Student: The target is the crossover junction endodeoxyribonuclease RuvC, from Eubacteriales, and the binder is a 72-residue miniprotein.
Target sequence: MRILGIDPGLATMGWGVVDVERGMPHYVACGTITTTPDTLFPQRLVSIRTDVENLLARYKPDHIVFEELFFARNVTTAFTVGAARGVAITVCAAYTNQLYEYTPMQIKQAVVGYGHAEKQQVQQMLRMILKLSDIIKPDDAADAVAAAVTHAHTGRASGQFLMK
Starting binder sequence: EFELPTLEEYKEFLNKQKFSEFQKRFLINIYRLAKENGEDYLQEFIAVLGEGGAPAKMLKFLKAMARRRRRR

Tutor: One caution applies throughout: the structures are computed models, and every effect on binding comes from a computational interface score, not from an experiment.

Student: Is the R25K variant predicted to bind the target more strongly?

Tutor: No, its predicted binding appears comparable, so the starting design stays the best so far. R25 is on the binder's helix 2, where its side chain lies against the target's T154. K25 only grazes T154 and the neighboring H153. Both side chains are long and positively charged, and the arginine had just one contact to lose, which may be why so little changes. Nearby, the binder's Q23 loses its hydrogen bond to the backbone of the target's G113, while N37 gains one to K131.

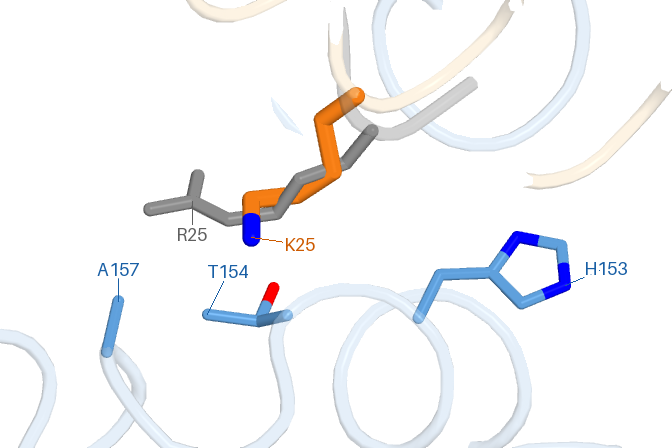
R25K on the binder, with the old side chain in gray, the new one in orange and the target's H153, T154 and A157 in blue. In every panel, a dashed line is a polar contact in that particular model; the text follows the consensus of the predictions, so the two can differ.

Student: Following L49E, how does the binder compare with the best design so far in its binding to the target?

Tutor: It is predicted to bind worse, so L49 is kept. This leucine sits on helix 3 of the binder, nestled against V112 and M125 of the target. E49 makes only slight contact with those two and with Q121. The likely reason is charge: a carboxylate gains nothing from greasy neighbors and has to give up water to sit among them.

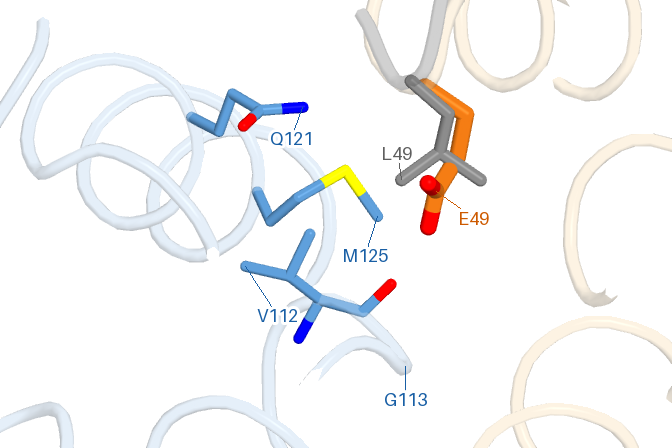
L49E on the binder, shown with the target's V112, G113, Q121 and M125.

Student: Can you tell me whether binding gets worse or better with the variant that combines N29T and Y41L?

Tutor: Most likely neither; the prediction is about level, and neither substitution is carried forward. On helix 2, N29 hydrogen-bonds to the target's H153 and rests against it. T29 keeps both interactions and also reaches M24. On helix 3, Y41 lies against M128 and K131, whereas L41 has only a faint contact with M128. The salt bridge between the binder's E44 and the target's R127 also disappears. A small gain at 29 may offset a small loss at 41, but a paired test can't show that.

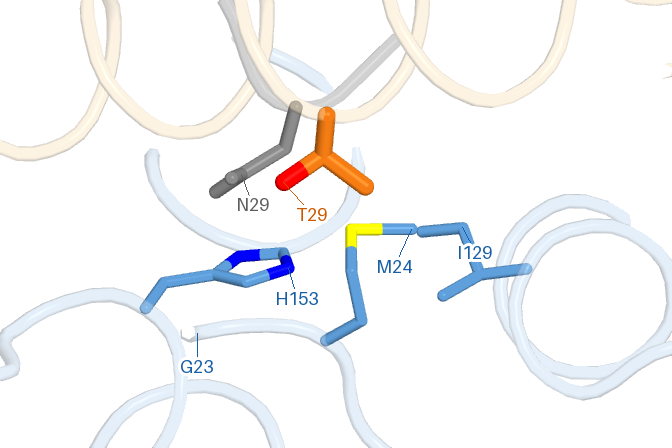
N29T on the binder, shown with the target's G23, M24, I129 and H153.

Student: Is the E44W variant predicted to bind the target more strongly?

Tutor: No, it appears to bind more weakly, so E44 stays. In the best design so far, E44 on helix 3 forms a salt bridge with the target's R127 and leans on M128. With W44, the modelling doesn't settle on a trustworthy arrangement of the two proteins, so there are no new contacts to interpret. A bulky indole replacing a smaller, charged side chain beside an arginine is a plausible cause, but that is a guess from chemistry alone.

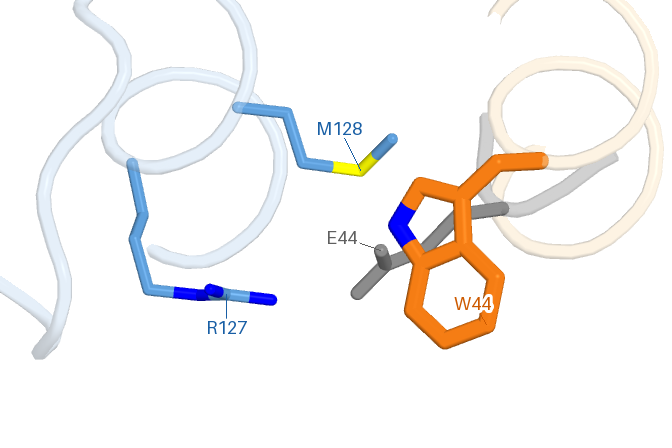
E44W on the binder, shown with the target's R127 and M128.

Student: Following R25N, how does the binder compare with the best design so far?

Tutor: It is predicted to bind comparably, and R25 remains. N25 is short and uncharged, and it just brushes H153 and T154 of the target. Since R25K also came out level, neither the positive charge nor the length of the arginine seems to matter much here. Some contacts shift elsewhere: the binder's Y41 moves off M128 while V48 moves onto it, and A54 comes to rest on Y114.

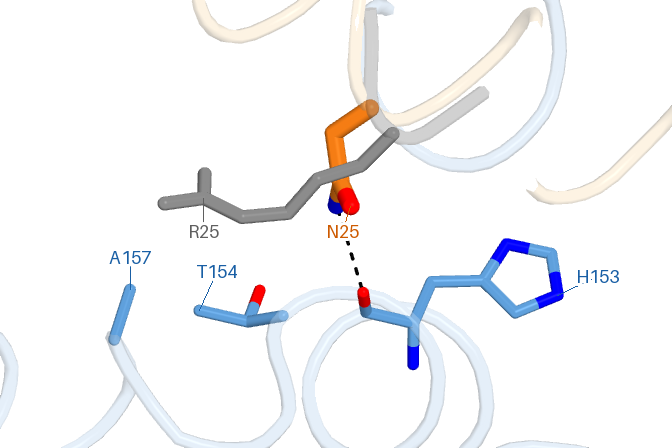
R25N on the binder, shown with the target's H153, T154 and A157.

Student: Does binding get worse or better when E44D and P55M are made together?

Tutor: Most likely neither, by the prediction, so both original residues stay. D44 still touches the target's M128, but its salt bridge with R127 is gone. In the loop after helix 3, M55 lies against G113 just as P55 did. The binder's Q23 loses its hydrogen bond to the backbone of G113, while N29 gains one to the backbone of H153. The pair as a whole seems tolerated, and a salt bridge at the edge of an interface often contributes little, because both charges must give up water to form it.

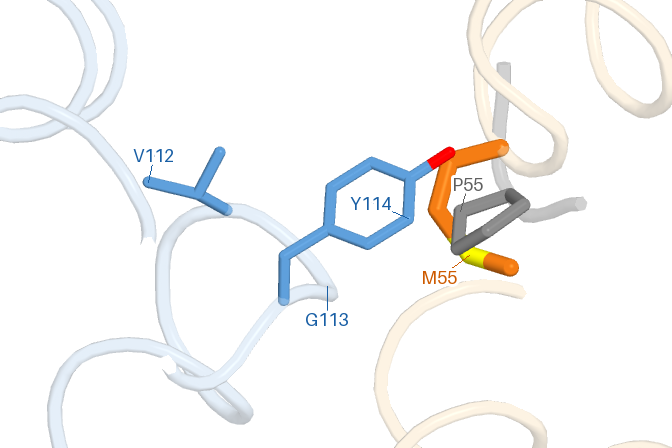
P55M on the binder, shown with the target's V112, G113 and Y114.

Student: Is the variant carrying both R25F and Y41E predicted to bind the target more strongly?

Tutor: Yes, it appears to bind more strongly, and it becomes the best design so far, with both substitutions carried forward. F25 covers H153, T154 and A157 of the target, where R25 had met only T154. E41, by contrast, retains just a trace of contact with M128. Two hydrogen bonds also appear, from the binder's S20 to Q109 and from E21 to Q160. The broad contact made by the aromatic ring is the likelier source of the gain, but the two substitutions came together, so the credit can't be assigned.

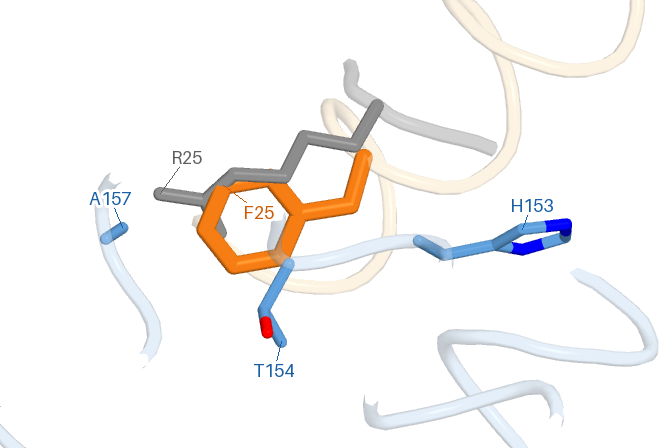
R25F on the binder, shown with the target's H153, T154 and A157.

Student: Following F45E, how does the binder compare with this new best design?

Tutor: It is predicted to bind far worse, so F45 is retained. F45, on helix 3, is buried against the target's M125, M128 and I129. With E45, the model no longer gives a reliable placement of the binder, so no replacement contacts can be read. The inference is the same as for L49E: a negative charge is a poor substitute for a greasy side chain surrounded by other greasy ones.

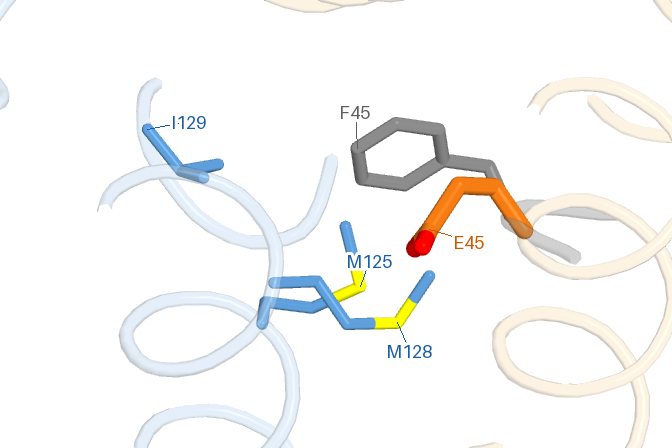
F45E on the binder, with the variant laid onto the earlier design's pose, shown with the target's M125, M128 and I129.

Student: Does the F26S variant make binding worse or better?

Tutor: Worse, most likely, and by a large margin, so F26 stays. This helix 2 phenylalanine touches A110, V111, V112, G113 and M125 of the target. S26 keeps only A110. Two salt bridges appear elsewhere, from the binder's E36 to K131 and from E44 to R127, yet they don't rescue the prediction. Serine is small and polar, so it probably leaves a gap where the ring had filled a greasy surface.

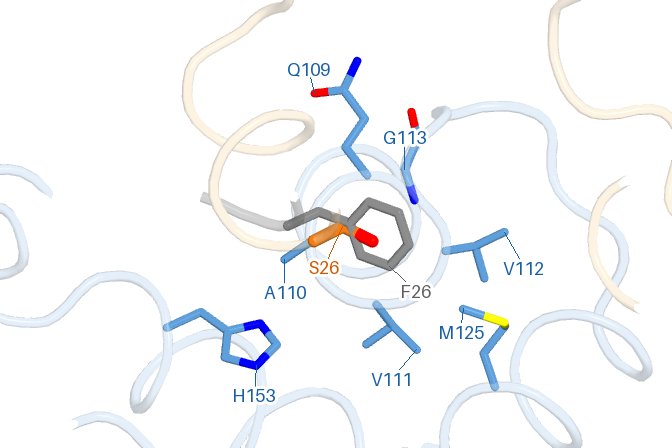
F26S on the binder, shown with the target's Q109, A110, V111, V112, G113, M125 and H153.

Student: Is the E41W variant predicted to bind the target more strongly?

Tutor: Yes, it appears to bind more strongly, and W41 is carried forward into a new best design. E41 had little to do with the target. W41 rests on M128 and its side chain hydrogen-bonds to that residue's backbone. Here the substitution stands alone, so the predicted gain belongs to it. A large aromatic side chain that can also form a hydrogen bond seems to suit the flexible, greasy methionine better than a carboxylate does. Further along helix 3, the backbone of L49 now hydrogen-bonds to the target's Q121.

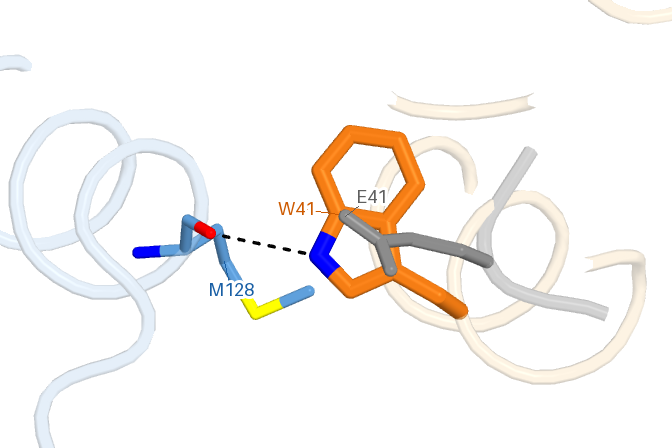
E41W on the binder, shown with the target's M128.

Student: Following N37F, how does the binder compare with the best design so far?

Tutor: It is predicted to bind better, and F37 is carried forward. N37, near the end of helix 2, makes a hydrogen bond to the target's K131. F37 gives that up and instead lies against both M24 and K131. The ring probably gains by covering the methionine and the greasy stem of the lysine, which outweighs one hydrogen bond at an exposed edge.

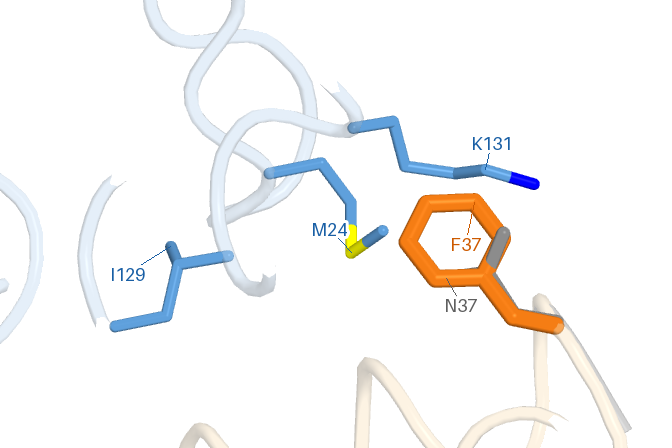
N37F on the binder, shown with the target's M24, I129 and K131.

Student: Does binding get worse or better with F45M?

Tutor: Worse, most likely, so F45 stays. M45 touches the same two target residues as F45, M125 and M128, so the local contacts don't explain the drop. Nearby, the binder's V48 loses M125, and the backbone hydrogen bond from L49 to Q121 goes. One possible reason is that methionine, though greasy, is floppier than a phenylalanine ring and pays more to be held in place.

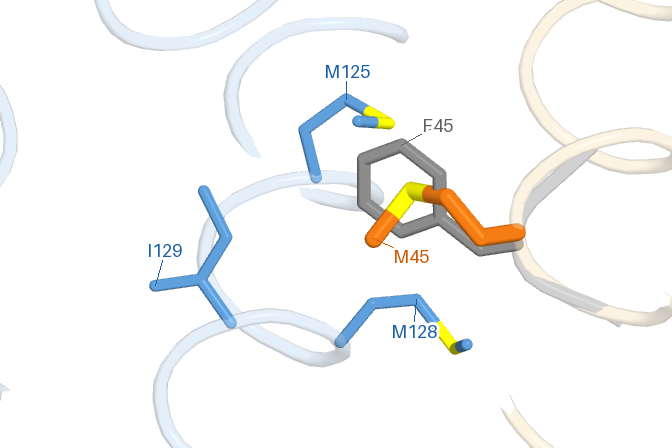
F45M on the binder, shown with the target's M125, M128 and I129.

Student: Is the variant with S20T and M58I predicted to bind more strongly?

Tutor: No, its predicted binding appears comparable, and the best design so far is unchanged. S20 sits in the loop before helix 2 and hydrogen-bonds to the target's Q109. T20 keeps that bond and adds a light contact with the same residue. On helix 4, I58 rests on G113 as M58 did. Both replacements preserve the chemistry of the original, which fits a level result.

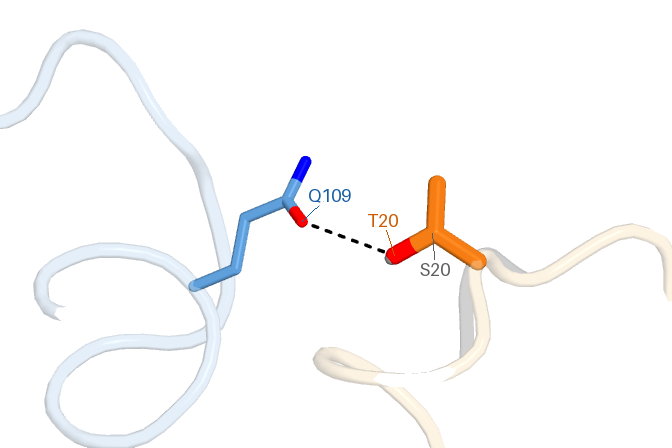
S20T on the binder, shown with the target's Q109.

Student: Following P55Y, how does the binder compare with the best design so far?

Tutor: It is predicted to bind far worse, so P55 is kept. The new side chain's own contacts suggest the opposite: P55 touches only Y114 of the target, while Y55 reaches V112, Y114 and Q121 and hydrogen-bonds to Q121. Other contacts are lost, though, including E21 with Q160, F25 with F161 and the backbone of L49 with Q121. The large, stiff ring may be forcing its way in at its neighbors' expense, but that is only an inference.

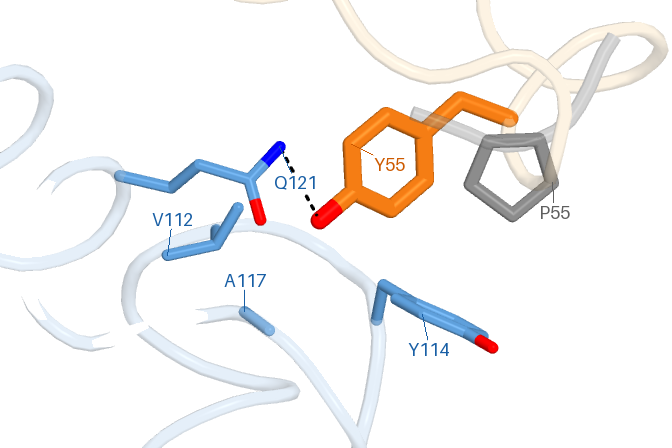
P55Y on the binder, shown with the target's V112, Y114, A117 and Q121.

Student: Does M65L make binding worse or better?

Tutor: Most likely neither, according to the prediction, and M65 stays. This helix 4 residue has no steady contact with the target, either as methionine or as leucine. Exchanging one greasy side chain for another away from the interface would be expected to matter little. The binder's F37 does lose its contact with M24 in this model, without a clear effect on the result.

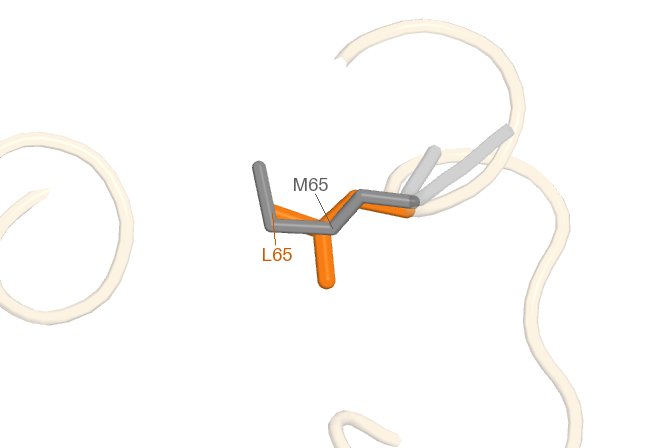
M65L on the binder, with no target residue close enough to be drawn.

Student: Is the variant combining S20T and V48I predicted to bind the target more strongly?

Tutor: No, it appears comparable, so neither substitution is adopted. T20 again keeps the hydrogen bond to the target's Q109. On helix 3, V48 lies against Q124 and M125, and the slightly larger I48 also reaches M128. One extra greasy contact at this spot doesn't visibly shift the prediction.

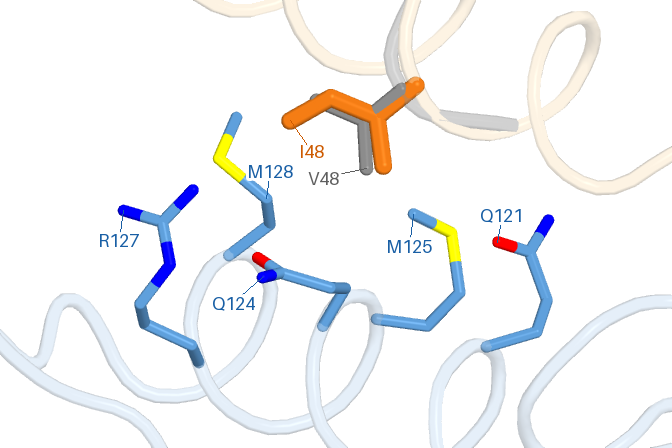
V48I on the binder, shown with the target's Q121, Q124, M125, R127 and M128.

Student: Following L33I, how does the binder compare with the best design so far?

Tutor: It is predicted to bind worse, so L33 stays. Both L33 and I33, on helix 2, sit against M24 and I129 of the target, so the contacts here don't account for the loss. The two side chains are equal in size but branch at different points, so shape may be the issue. The binder's F25 also loses its contact with F161.

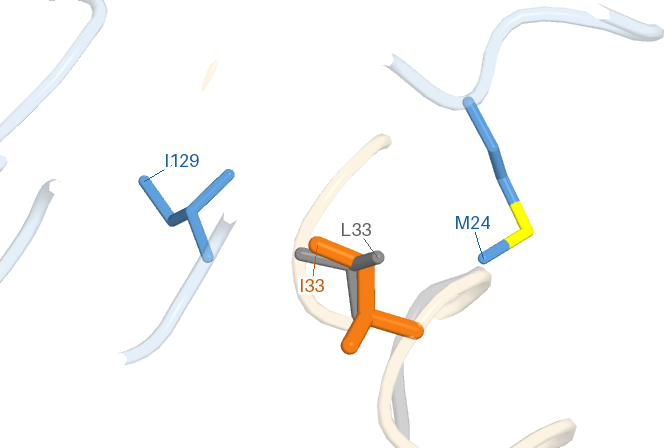
L33I on the binder, shown with the target's M24 and I129.

Student: Which design comes out best overall, then?

Tutor: The one carrying R25F, Y41W and N37F relative to the start. It is predicted to bind far better than the starting design, and its modelled interface is a confident one.
Final binder sequence: EFELPTLEEYKEFLNKQKFSEFQKFFLINIYRLAKEFGEDWLQEFIAVLGEGGAPAKMLKFLKAMARRRRRR

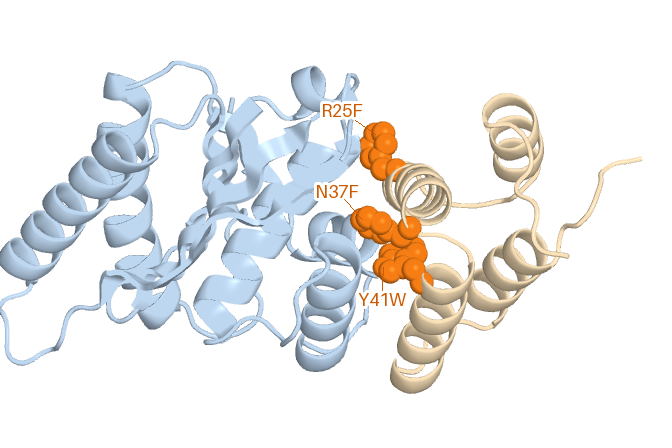
The whole final complex, with the target in pale blue, the binder in pale orange and the side chains that differ from the start as orange spheres.

Student: What does this target want from a binder?

Tutor: The predictions favor a greasy, largely aromatic face on helices 2 and 3. At its center, F26 covers the target's A110 to G113 stretch, and F45 covers M125 and M128. Phenylalanine is favored at both: serine at 26 and glutamate at 45 are far worse, and even methionine at 45 is worse. L49 and L33 should stay leucine, since a charge at 49 is costly and so is the subtle change to isoleucine at 33.

Around that core, aromatics are favored. Tryptophan at 41 suits M128 and beats glutamate on its own. Phenylalanine at 37 beats asparagine beside M24 and K131. Phenylalanine at 25 probably helps over H153, T154 and A157, but it was tested only alongside Y41E. Lysine and asparagine there do no better than arginine.

Polar side chains belong at the rim, where S20, E21, Q23 and N29 hydrogen-bond to the target. Position 20 accepts serine or threonine, each time tested with a second substitution.

What should be avoided is charge in the greasy center and bulk where space seems short: tryptophan at 44 and tyrosine at 55 are both predicted to hurt. Contacts alone are an unsafe guide, because Y55 gains several and still fares far worse.